Mutational analysis of a nanobody designed against an Arf-GAP domain

The target is the Arf-GAP domain of Xenopus laevis Arf-GAP with GTPase, ANK repeat and PH domain-containing protein 1.

Target sequence: ALALQSIRNLPGNSHCVDCDAQSPDWASLNLGALMCIECSGIHRNLGTHLSRVRSLDLDDWPPELIKVMSAIGNELANSVWEGSSQGHVKPCSESPREEKERWIRAKYEQRLFLSPLPCRD

Starting nanobody (the binder), numbered sequentially: EVKLVESGGGLVQPGGSLRLSCAASGFSIINYLVGWYRQTPGKQRDLVADITDYGSTMYGDSVKGRFTISRDNTKNTVYLQMNSLKPEDTAVYYCAAINVKNSKLKYWGQGTQVTVSS

Structure prediction before any mutation:
């Protein structure tokens, strides 16, 4: 209802956190981020320790989960997860699923795009 | 006419199994995410399982390990295999489909009753 609209209105949440597709309707509870349906499908293969997926459209939302999602948003999430592209090109909404999958796994499984402290690994 | 038809529900004893089917007509499920939801009277609708157009799956915590979702695009049907059923699984089970490129193309079935009772 109104509380879900506040999630959609957070900075960055008008576009998928991973591919910039407009009007993302899927959430990652771990990341506090919104993503399109195709990227949400890829996130399911990361495991719930990395990304627990929930639909804004199809699922009912208890207030505690709305509060979790209201605390972060795509802009803040990507300030952490996309600190440096490391020469990779971020996919767009029209990119093939395989390109989105390579990006998403590099981003969250390999943590390749974080800006780590020097020489740790 | 475009519709989703659930079948396979019924009465079963605790520990038993059922297989639900969600058959689509009037459109192809090839480009759709298809999911199963369940609802008991007076409660919110809960995700049971879903499966993407390319086979990636997700399960609700209470059914993980007991239920398996699968799709057969040649039969235009999605299945939910429910094993080790418990009285808590008693609910109306609904099928939903949503197009992976256009979320405005979404459909719900009318539901099938599953009752787990001794």
């Amino acid at each position: 209802a109104l509380a879900l609209q506040s999630i959609r209105n957070l900075p960055g949440n008008s576009h998928c956190v991973d591919c910039d597709a407009q009007s993302p309707d899927w959430a990652s509870l771990n990341l506090g981020a919104l993503m399109c349906i195709e990227c949400s499908g890829i996130h399911r293969n990361l495991g719930t320790h990395l990304s627990r997926v929930r639909s804004l459209d199809l699922d009912d939302w208890p207030p505690e989960l709305i509060k979790v999602m209201s605390a972060i948003g795509n802009e803040l999430a990507n300030s952490v997860w996309e600190g440096s592209s490391q020469g990779h090109v971020k996919p767009c909404s029209e990119s093939p699923r395989e390109e989105k999958e390579r990006w998403i796994r590099a981003k969250y499984e390999q943590r390749l795009f974080l800006s780590p402290l020097p020489c740790r690994d | 006419e475009v519709k989703l038809v659930e079948s396979g529900g019924g009465l079963v004893q605790p520990g038993g199994s059922l297989r639900l089917s969600c058959a689509a007509s009037g459109f192809s499920i090839i480009n759709y995410l298809v999911g199963w939801y369940r609802q008991t009277p007076g409660k919110q609708r809960d995700l049971v399982a879903d499966i993407t157009d390319y086979g990636s799956t997700m399960y609700g915590d209470s059914v993980k390990g007991r239920f398996t979702i699968s799709r057969d695009n040649t039969k235009n049907t999605v299945y939910l295999q429910m094993n080790s059923l418990k009285p808590e699984d008693t609910a109306v089970y609904y099928c939903a489909a949503i197009n992976v490129k256009n979320s405005k193309l979404k459909y719900w079935g009318q539901g099938t009753q599953v009752t787990v009772s001794s």

All structures and effects on binding described here are predicted by computation, not measured.

1. K104S leaves predicted affinity essentially unchanged, and the starting design remains the current lead. Neither lysine nor serine at this CDR3 position holds a contact with the target, which probably explains why the charge is dispensable.

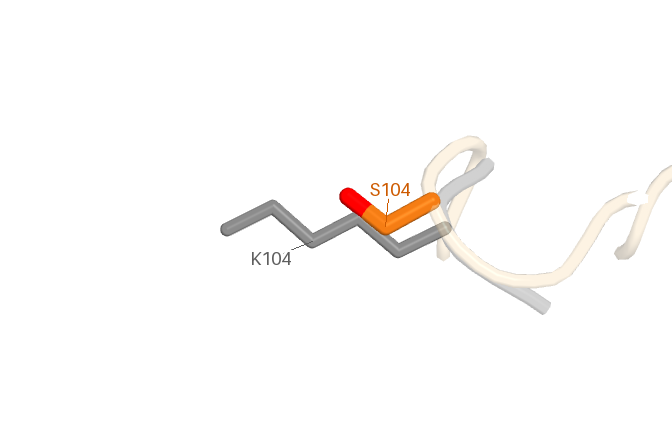
K104S, with the old side chain gray and the new one orange; target residues, blue when shown, are too distant to appear. The close-ups each come from a single predicted structure, whose polar contacts are dashed; some don't hold up in repeat predictions, and the text doesn't count them.

2. T57Q ranks level with the current lead and is not retained. In CDR2, threonine and the longer glutamine both merely graze target Arg44, so the extra reach appears to go unused.

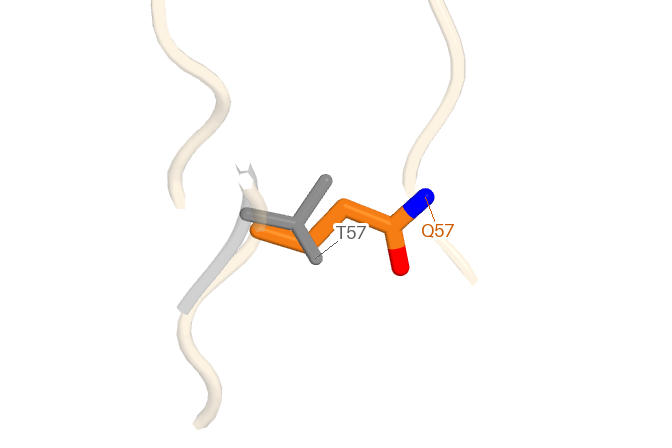
T57Q, with no target residue near enough to draw.

3. M58Q with K104G is predicted to improve binding, and this mutant becomes the current lead. In CDR2, Met58 lies against target Arg44 and Val53, whereas Gln58 keeps only the Arg44 contact. Binder Gly104 makes no lasting contact, and binder Tyr54 gains a hydrogen bond to the backbone of target Glu38. A polar amide may suit the arginine's surroundings better than methionine, but neither mutation is tested alone.

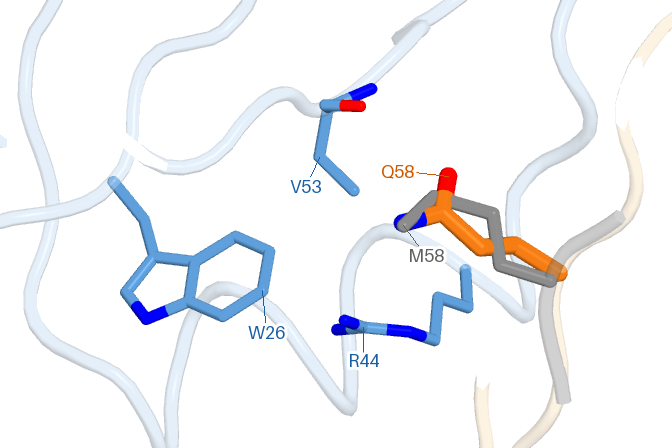
M58Q beside target Trp26, Arg44 and Val53.

4. With S56I and Q58D, computed binding goes down sharply. Both CDR2 positions still touch target Arg44, and Ile56 also reaches target Asn45, but binder Tyr37 loses its hydrogen bond and packing with target Asp59. A branched hydrocarbon may fit this polar patch poorly, although the shorter, charged Asp58 could also be responsible.

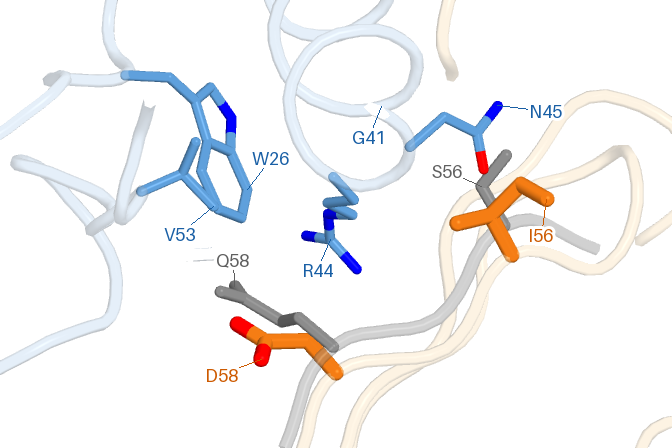
S56I and Q58D with target Trp26, Gly41, Arg44, Asn45 and Val53.

5. The mutant carrying S56I and Q58S ranks far lower than the current lead. Binder Ile56 again meets target Arg44 and Asn45, and Ser58 keeps the Arg44 contact, while binder Tyr54 loses hydrogen bonds to the target backbone at Glu38 and Ile42. Mutants 4 and 5 both introduce isoleucine and remove Gln58, so either change could underlie the decline.

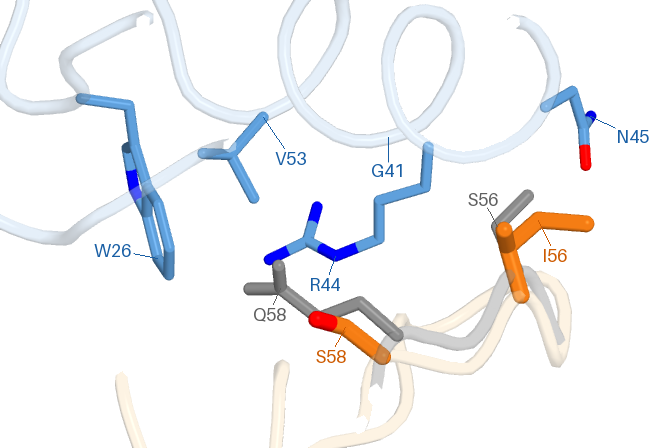
S56I and Q58S with target Trp26, Gly41, Arg44, Asn45 and Val53.

6. S56Q increases predicted affinity and is carried forward. Where binder Ser56 touches only target Arg44, Gln56 also rests against target Gly41 and hydrogen-bonds to target Arg97. The longer polar side chain seems to bridge these helical residues well enough to offset the loss of binder Tyr54's hydrogen bonds to the target backbone.

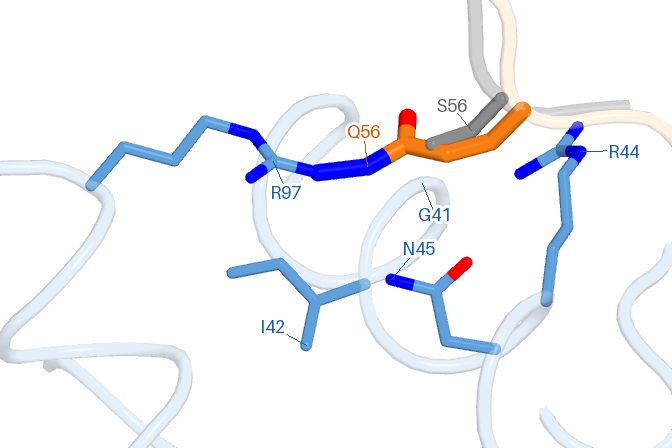
S56Q among target Gly41, Ile42, Arg44, Asn45 and Arg97.

7. Y54N with V100W weakens the modelled interaction. In CDR2, Asn54 preserves tyrosine's contact with target Arg97 and adds a hydrogen bond to it. In CDR3, Trp100 touches only target Ile37, as valine does. The cost may lie in losing an aromatic ring against the arginine or in adding bulk that finds no new partner.

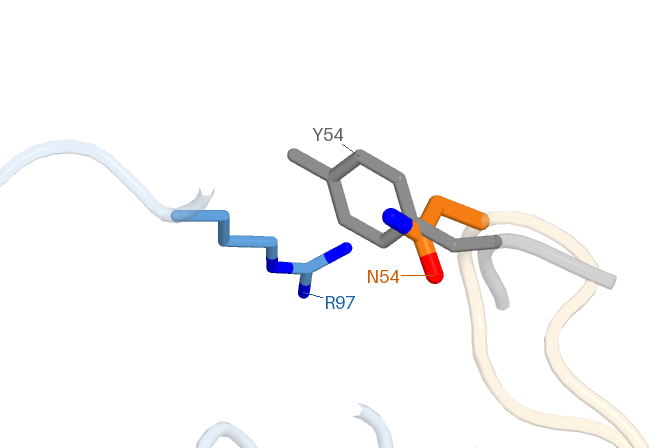
Y54N next to target Arg97.

8. Q56H and S103H together are predicted to impair binding. Binder His56 hydrogen-bonds to target Asn45 and the Gly41 backbone but gives up glutamine's bond to target Arg97. In CDR3, His103 keeps serine's bond to target Asp25 and adds contact with target Ile37. Losing the Arg97 bond, or the salt bridge from binder Arg45 to target Asp60, may outweigh these additions.

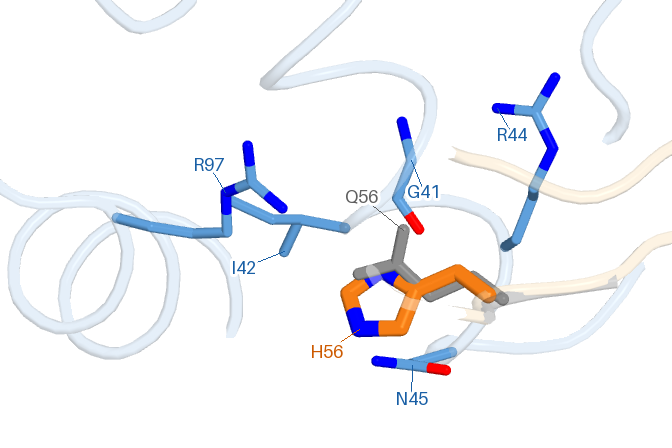
Q56H among target Gly41, Ile42, Arg44, Asn45 and Arg97.

9. Q58Y decreases predicted affinity greatly. Glutamine contacts only target Arg44, whereas tyrosine also reaches target Trp26, Arg54, Ser55, Leu58 and Asp59. The nanobody shifts, however, separating its Leu33 from target Trp26 and its Tyr37 from target Leu58 and Asp59. The ring apparently makes room for itself at the expense of established contacts.

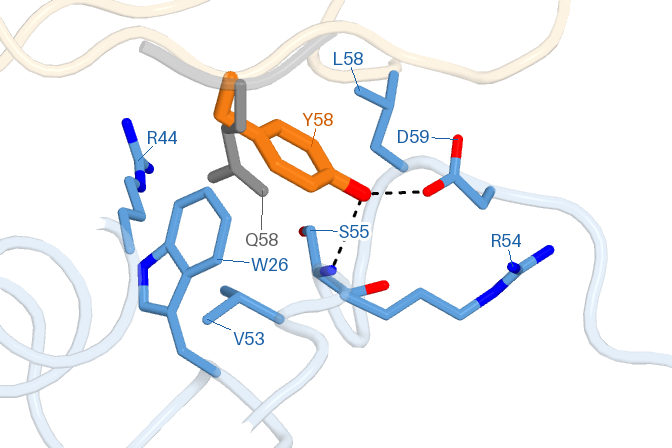
Q58Y, with the old binder overlaid on the new pose, near target Trp26, Arg44, Ser55, Leu58 and Asp59.

10. N99S makes no appreciable difference to computed binding and is not kept. Both residues at this CDR3 position only brush target Ile37. Binder Ser103 loses its hydrogen bond to target Asp25, suggesting that this bond contributes little.

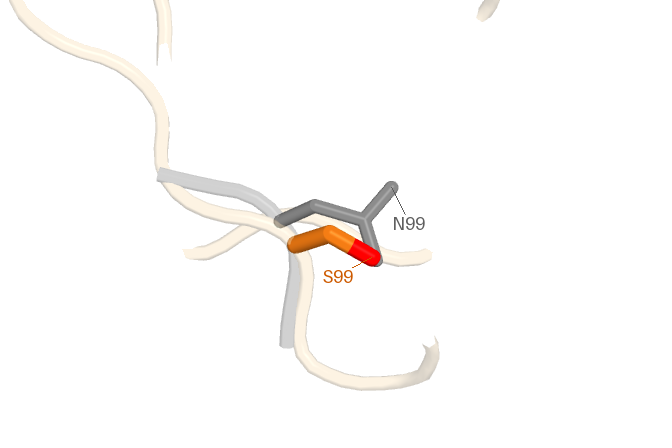
N99S, with no target residue within drawing range.

11. Combining T52Q and Y54W gives a mutant that ranks lower. In CDR2, Gln52 trades threonine's contact with target Arg44 for one with Gly41 and a hydrogen bond to the Ile37 backbone. Binder Trp54 stays on target Arg97 and spreads onto Glu38 and Gly41, while binder Ile98 leaves target Asp57 and Leu58. Two enlarged side chains may disturb how the nanobody sits.

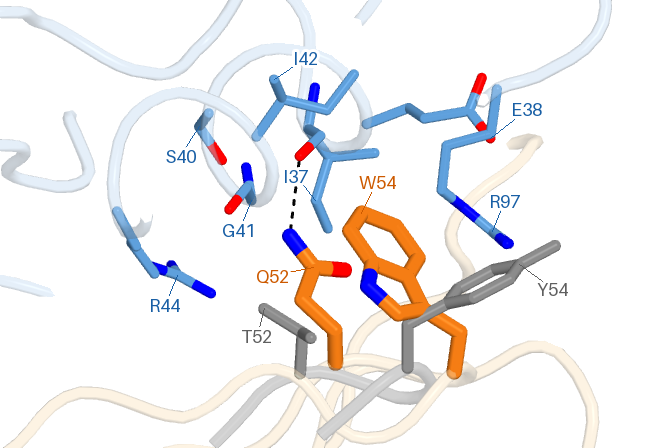
T52Q and Y54W near target Ile37, Glu38, Gly41, Arg44 and Arg97.

12. With L33Q and Q56S, the modelled interaction gets weaker. In CDR1, Leu33 lies against target Trp26 and Ile37; glutamine loses Trp26 and hydrogen-bonds to target Arg44. Binder Ser56 bonds to target Asn45 instead of Arg97. A polar residue plausibly covers the hydrophobic pair less well, though the two effects are not separated.

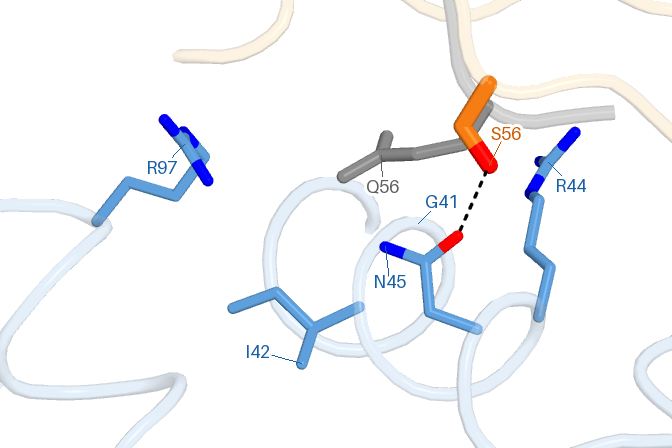
Q56S among target Gly41, Ile42, Arg44, Asn45 and Arg97.

13. K101V probably lowers predicted affinity. Neither residue at this CDR3 position engages the target consistently. One salt bridge disappears elsewhere (binder Arg45 to target Asp60) and another forms (binder Asp53 to target Arg97), so the contacts offer no clear explanation.

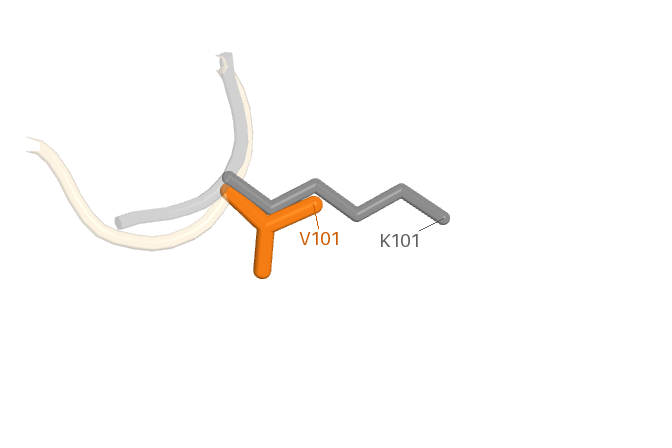
K101V, with no target residue close enough to show.

14. Y54E paired with K106N brings computed binding down. Binder Glu54 replaces tyrosine's packing against target Arg97 with a salt bridge, but it also approaches target Glu38, whose like charge may cancel the benefit. In CDR3, Lys106 skims target Asp57, whereas Asn106 rests on target Leu58, and this exchange could also contribute.

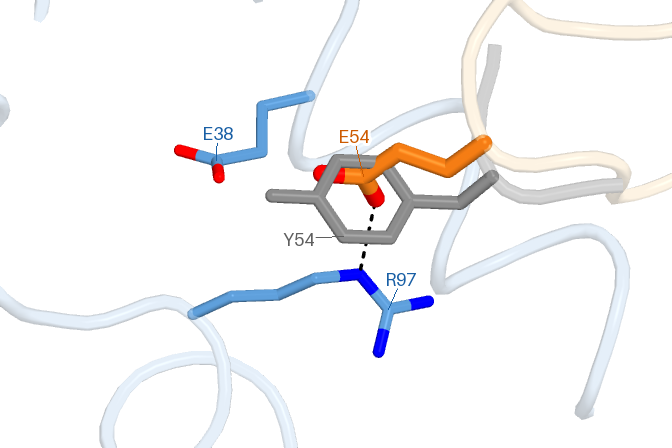
Y54E with target Glu38 and Arg97.

15. Q58W with V100W ranks far lower. Binder Gln58 and Val100 contact target Arg44 and Ile37, respectively, but the mutant cannot be placed reliably on the target, so its contacts are unknown. Excess bulk is a plausible cause, consistent with mutants 7 and 9.

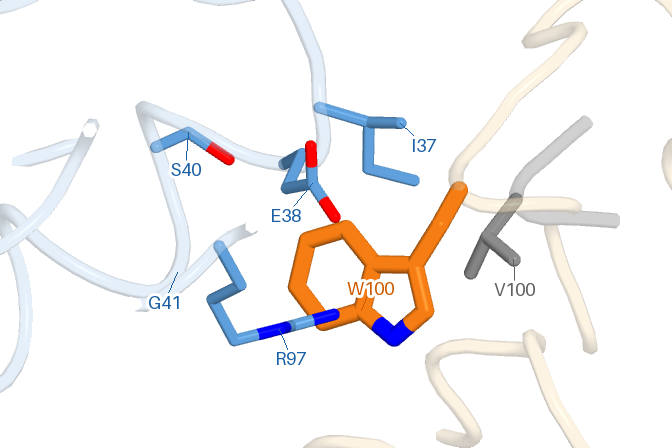
V100W with target Ile37, Glu38, Ser40, Gly41 and Arg97.

16. S28T with Q56S leaves the modelled interaction about as strong, and the current lead stands. Position 28 in CDR1 has no stable target contact with either residue. Binder Ser56 loses target Gly41 and Arg97 but keeps Arg44 and bonds to Asn45. New hydrogen bonds from binder Tyr54 to target Arg97 and the Glu38 backbone may compensate, so glutamine's advantage in mutant 6 seems to depend on context.

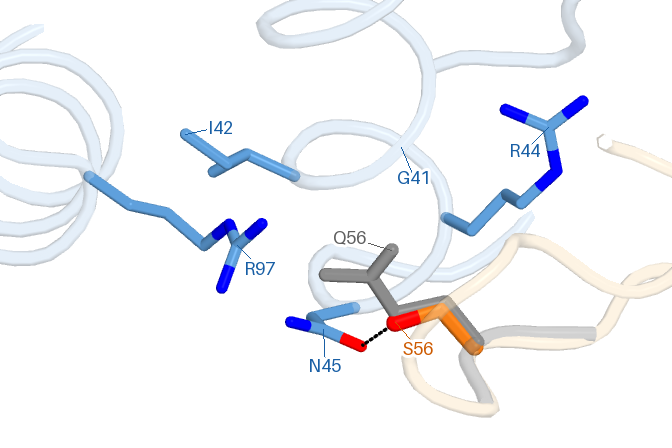
Q56S beside target Gly41, Ile42, Arg44, Asn45 and Arg97.

17. With I30K and Q56D, computed binding goes up, and both mutations enter the current lead. Binder Asp56 keeps glutamine's contacts with target Gly41 and Arg44, adds a hydrogen bond to Asn45 and turns the Arg97 hydrogen bond into a salt bridge. A carboxylate near two arginines is a likely source of the gain. Position 30 in CDR1 makes no persistent contact before or after, but a contribution from lysine cannot be excluded.

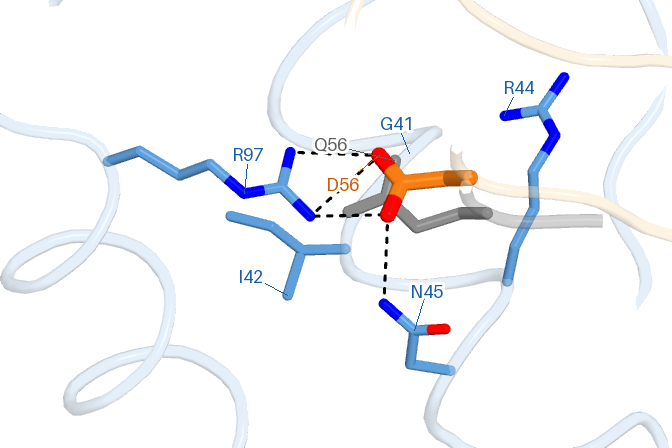
Q56D among target Gly41, Ile42, Arg44, Asn45 and Arg97.

18. Y54W with K106H has little effect on predicted affinity, and neither is retained. Binder Trp54 rests on target Arg97 as tyrosine does, while His106 exchanges lysine's glancing contact with target Asp57 for packing against Leu58. Another aromatic ring thus appears acceptable at binder position 54, hinting that the decline in mutant 11 involves Gln52 or the different background.

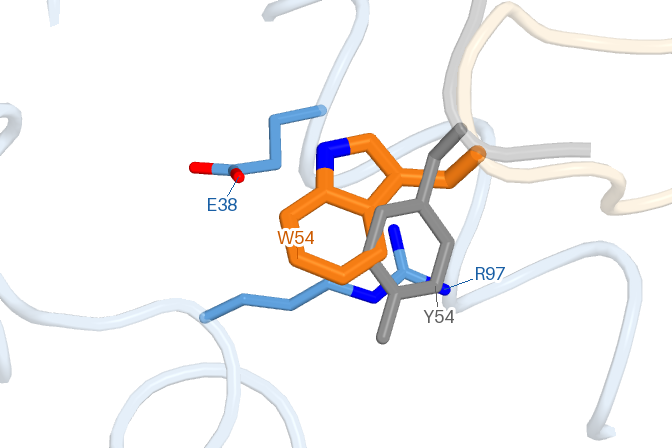
Y54W with target Glu38 and Arg97.

19. L105G ranks about the same as the current lead and is not adopted. Neither leucine nor glycine at this CDR3 position maintains a target contact, and binder Ser103 again loses its bond to target Asp25 at no evident cost.

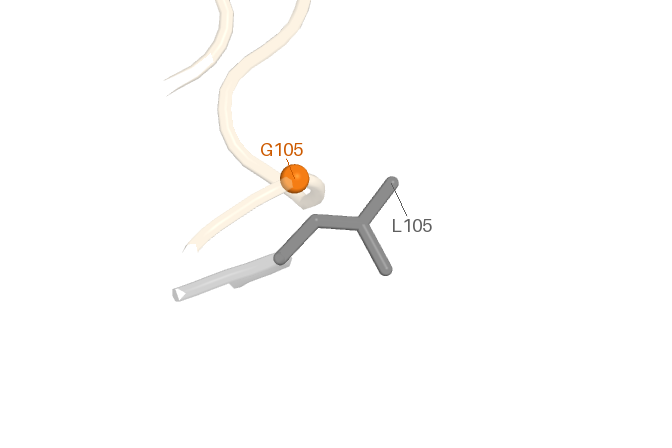
L105G, with no target residue near enough to appear.

The best design overall is mutant 17, which carries I30K, S56D, M58Q and K104G relative to the starting nanobody. It ranks far higher than the start, and its interface is predicted with confidence.

Final sequence: EVKLVESGGGLVQPGGSLRLSCAASGFSIKNYLVGWYRQTPGKQRDLVADITDYGDTQYGDSVKGRFTISRDNTKNTVYLQMNSLKPEDTAVYYCAAINVKNSGLKYWGQGTQVTVSS

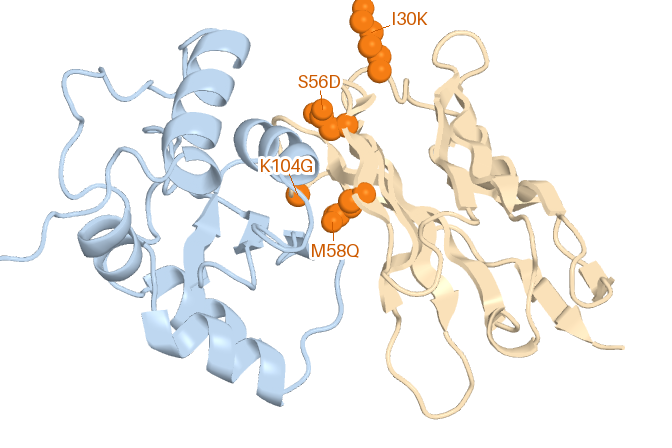
The final complex, with the target pale blue, the binder pale orange and side chains that differ from the start as orange spheres.

Against this target, the predictions favor a polar, acidic CDR2 facing the helical residues Arg44, Asn45 and Arg97. Binder Asp50 and Asp56 form salt bridges with the two arginines, and an aromatic residue at binder position 54 covers Arg97. Glutamine is favored at binder position 58, where in the final model it touches target Arg44 and Val53 and bonds to the Val53 backbone.

Hydrophobic contacts complete the site, with binder Leu33 on target Trp26 and Ile37, binder Val100 on Ile37, and binder Tyr37, Ala96, Ile98 and Trp108 around target Leu58. Framework residues Tyr37, Arg45 and Asp61 make polar contacts with target Asp59, Asp60 and Arg52, respectively, although no mutant tests them directly.

The predictions disfavor large rings at binder position 58. On evidence from paired mutations only, they also disfavor isoleucine or histidine at 56, aspartate or serine at 58, asparagine or glutamate at 54, glutamine at 33 or 52, and tryptophan at 100. Matching the target's local charge and polarity appears to count for more than adding contacts through bulk.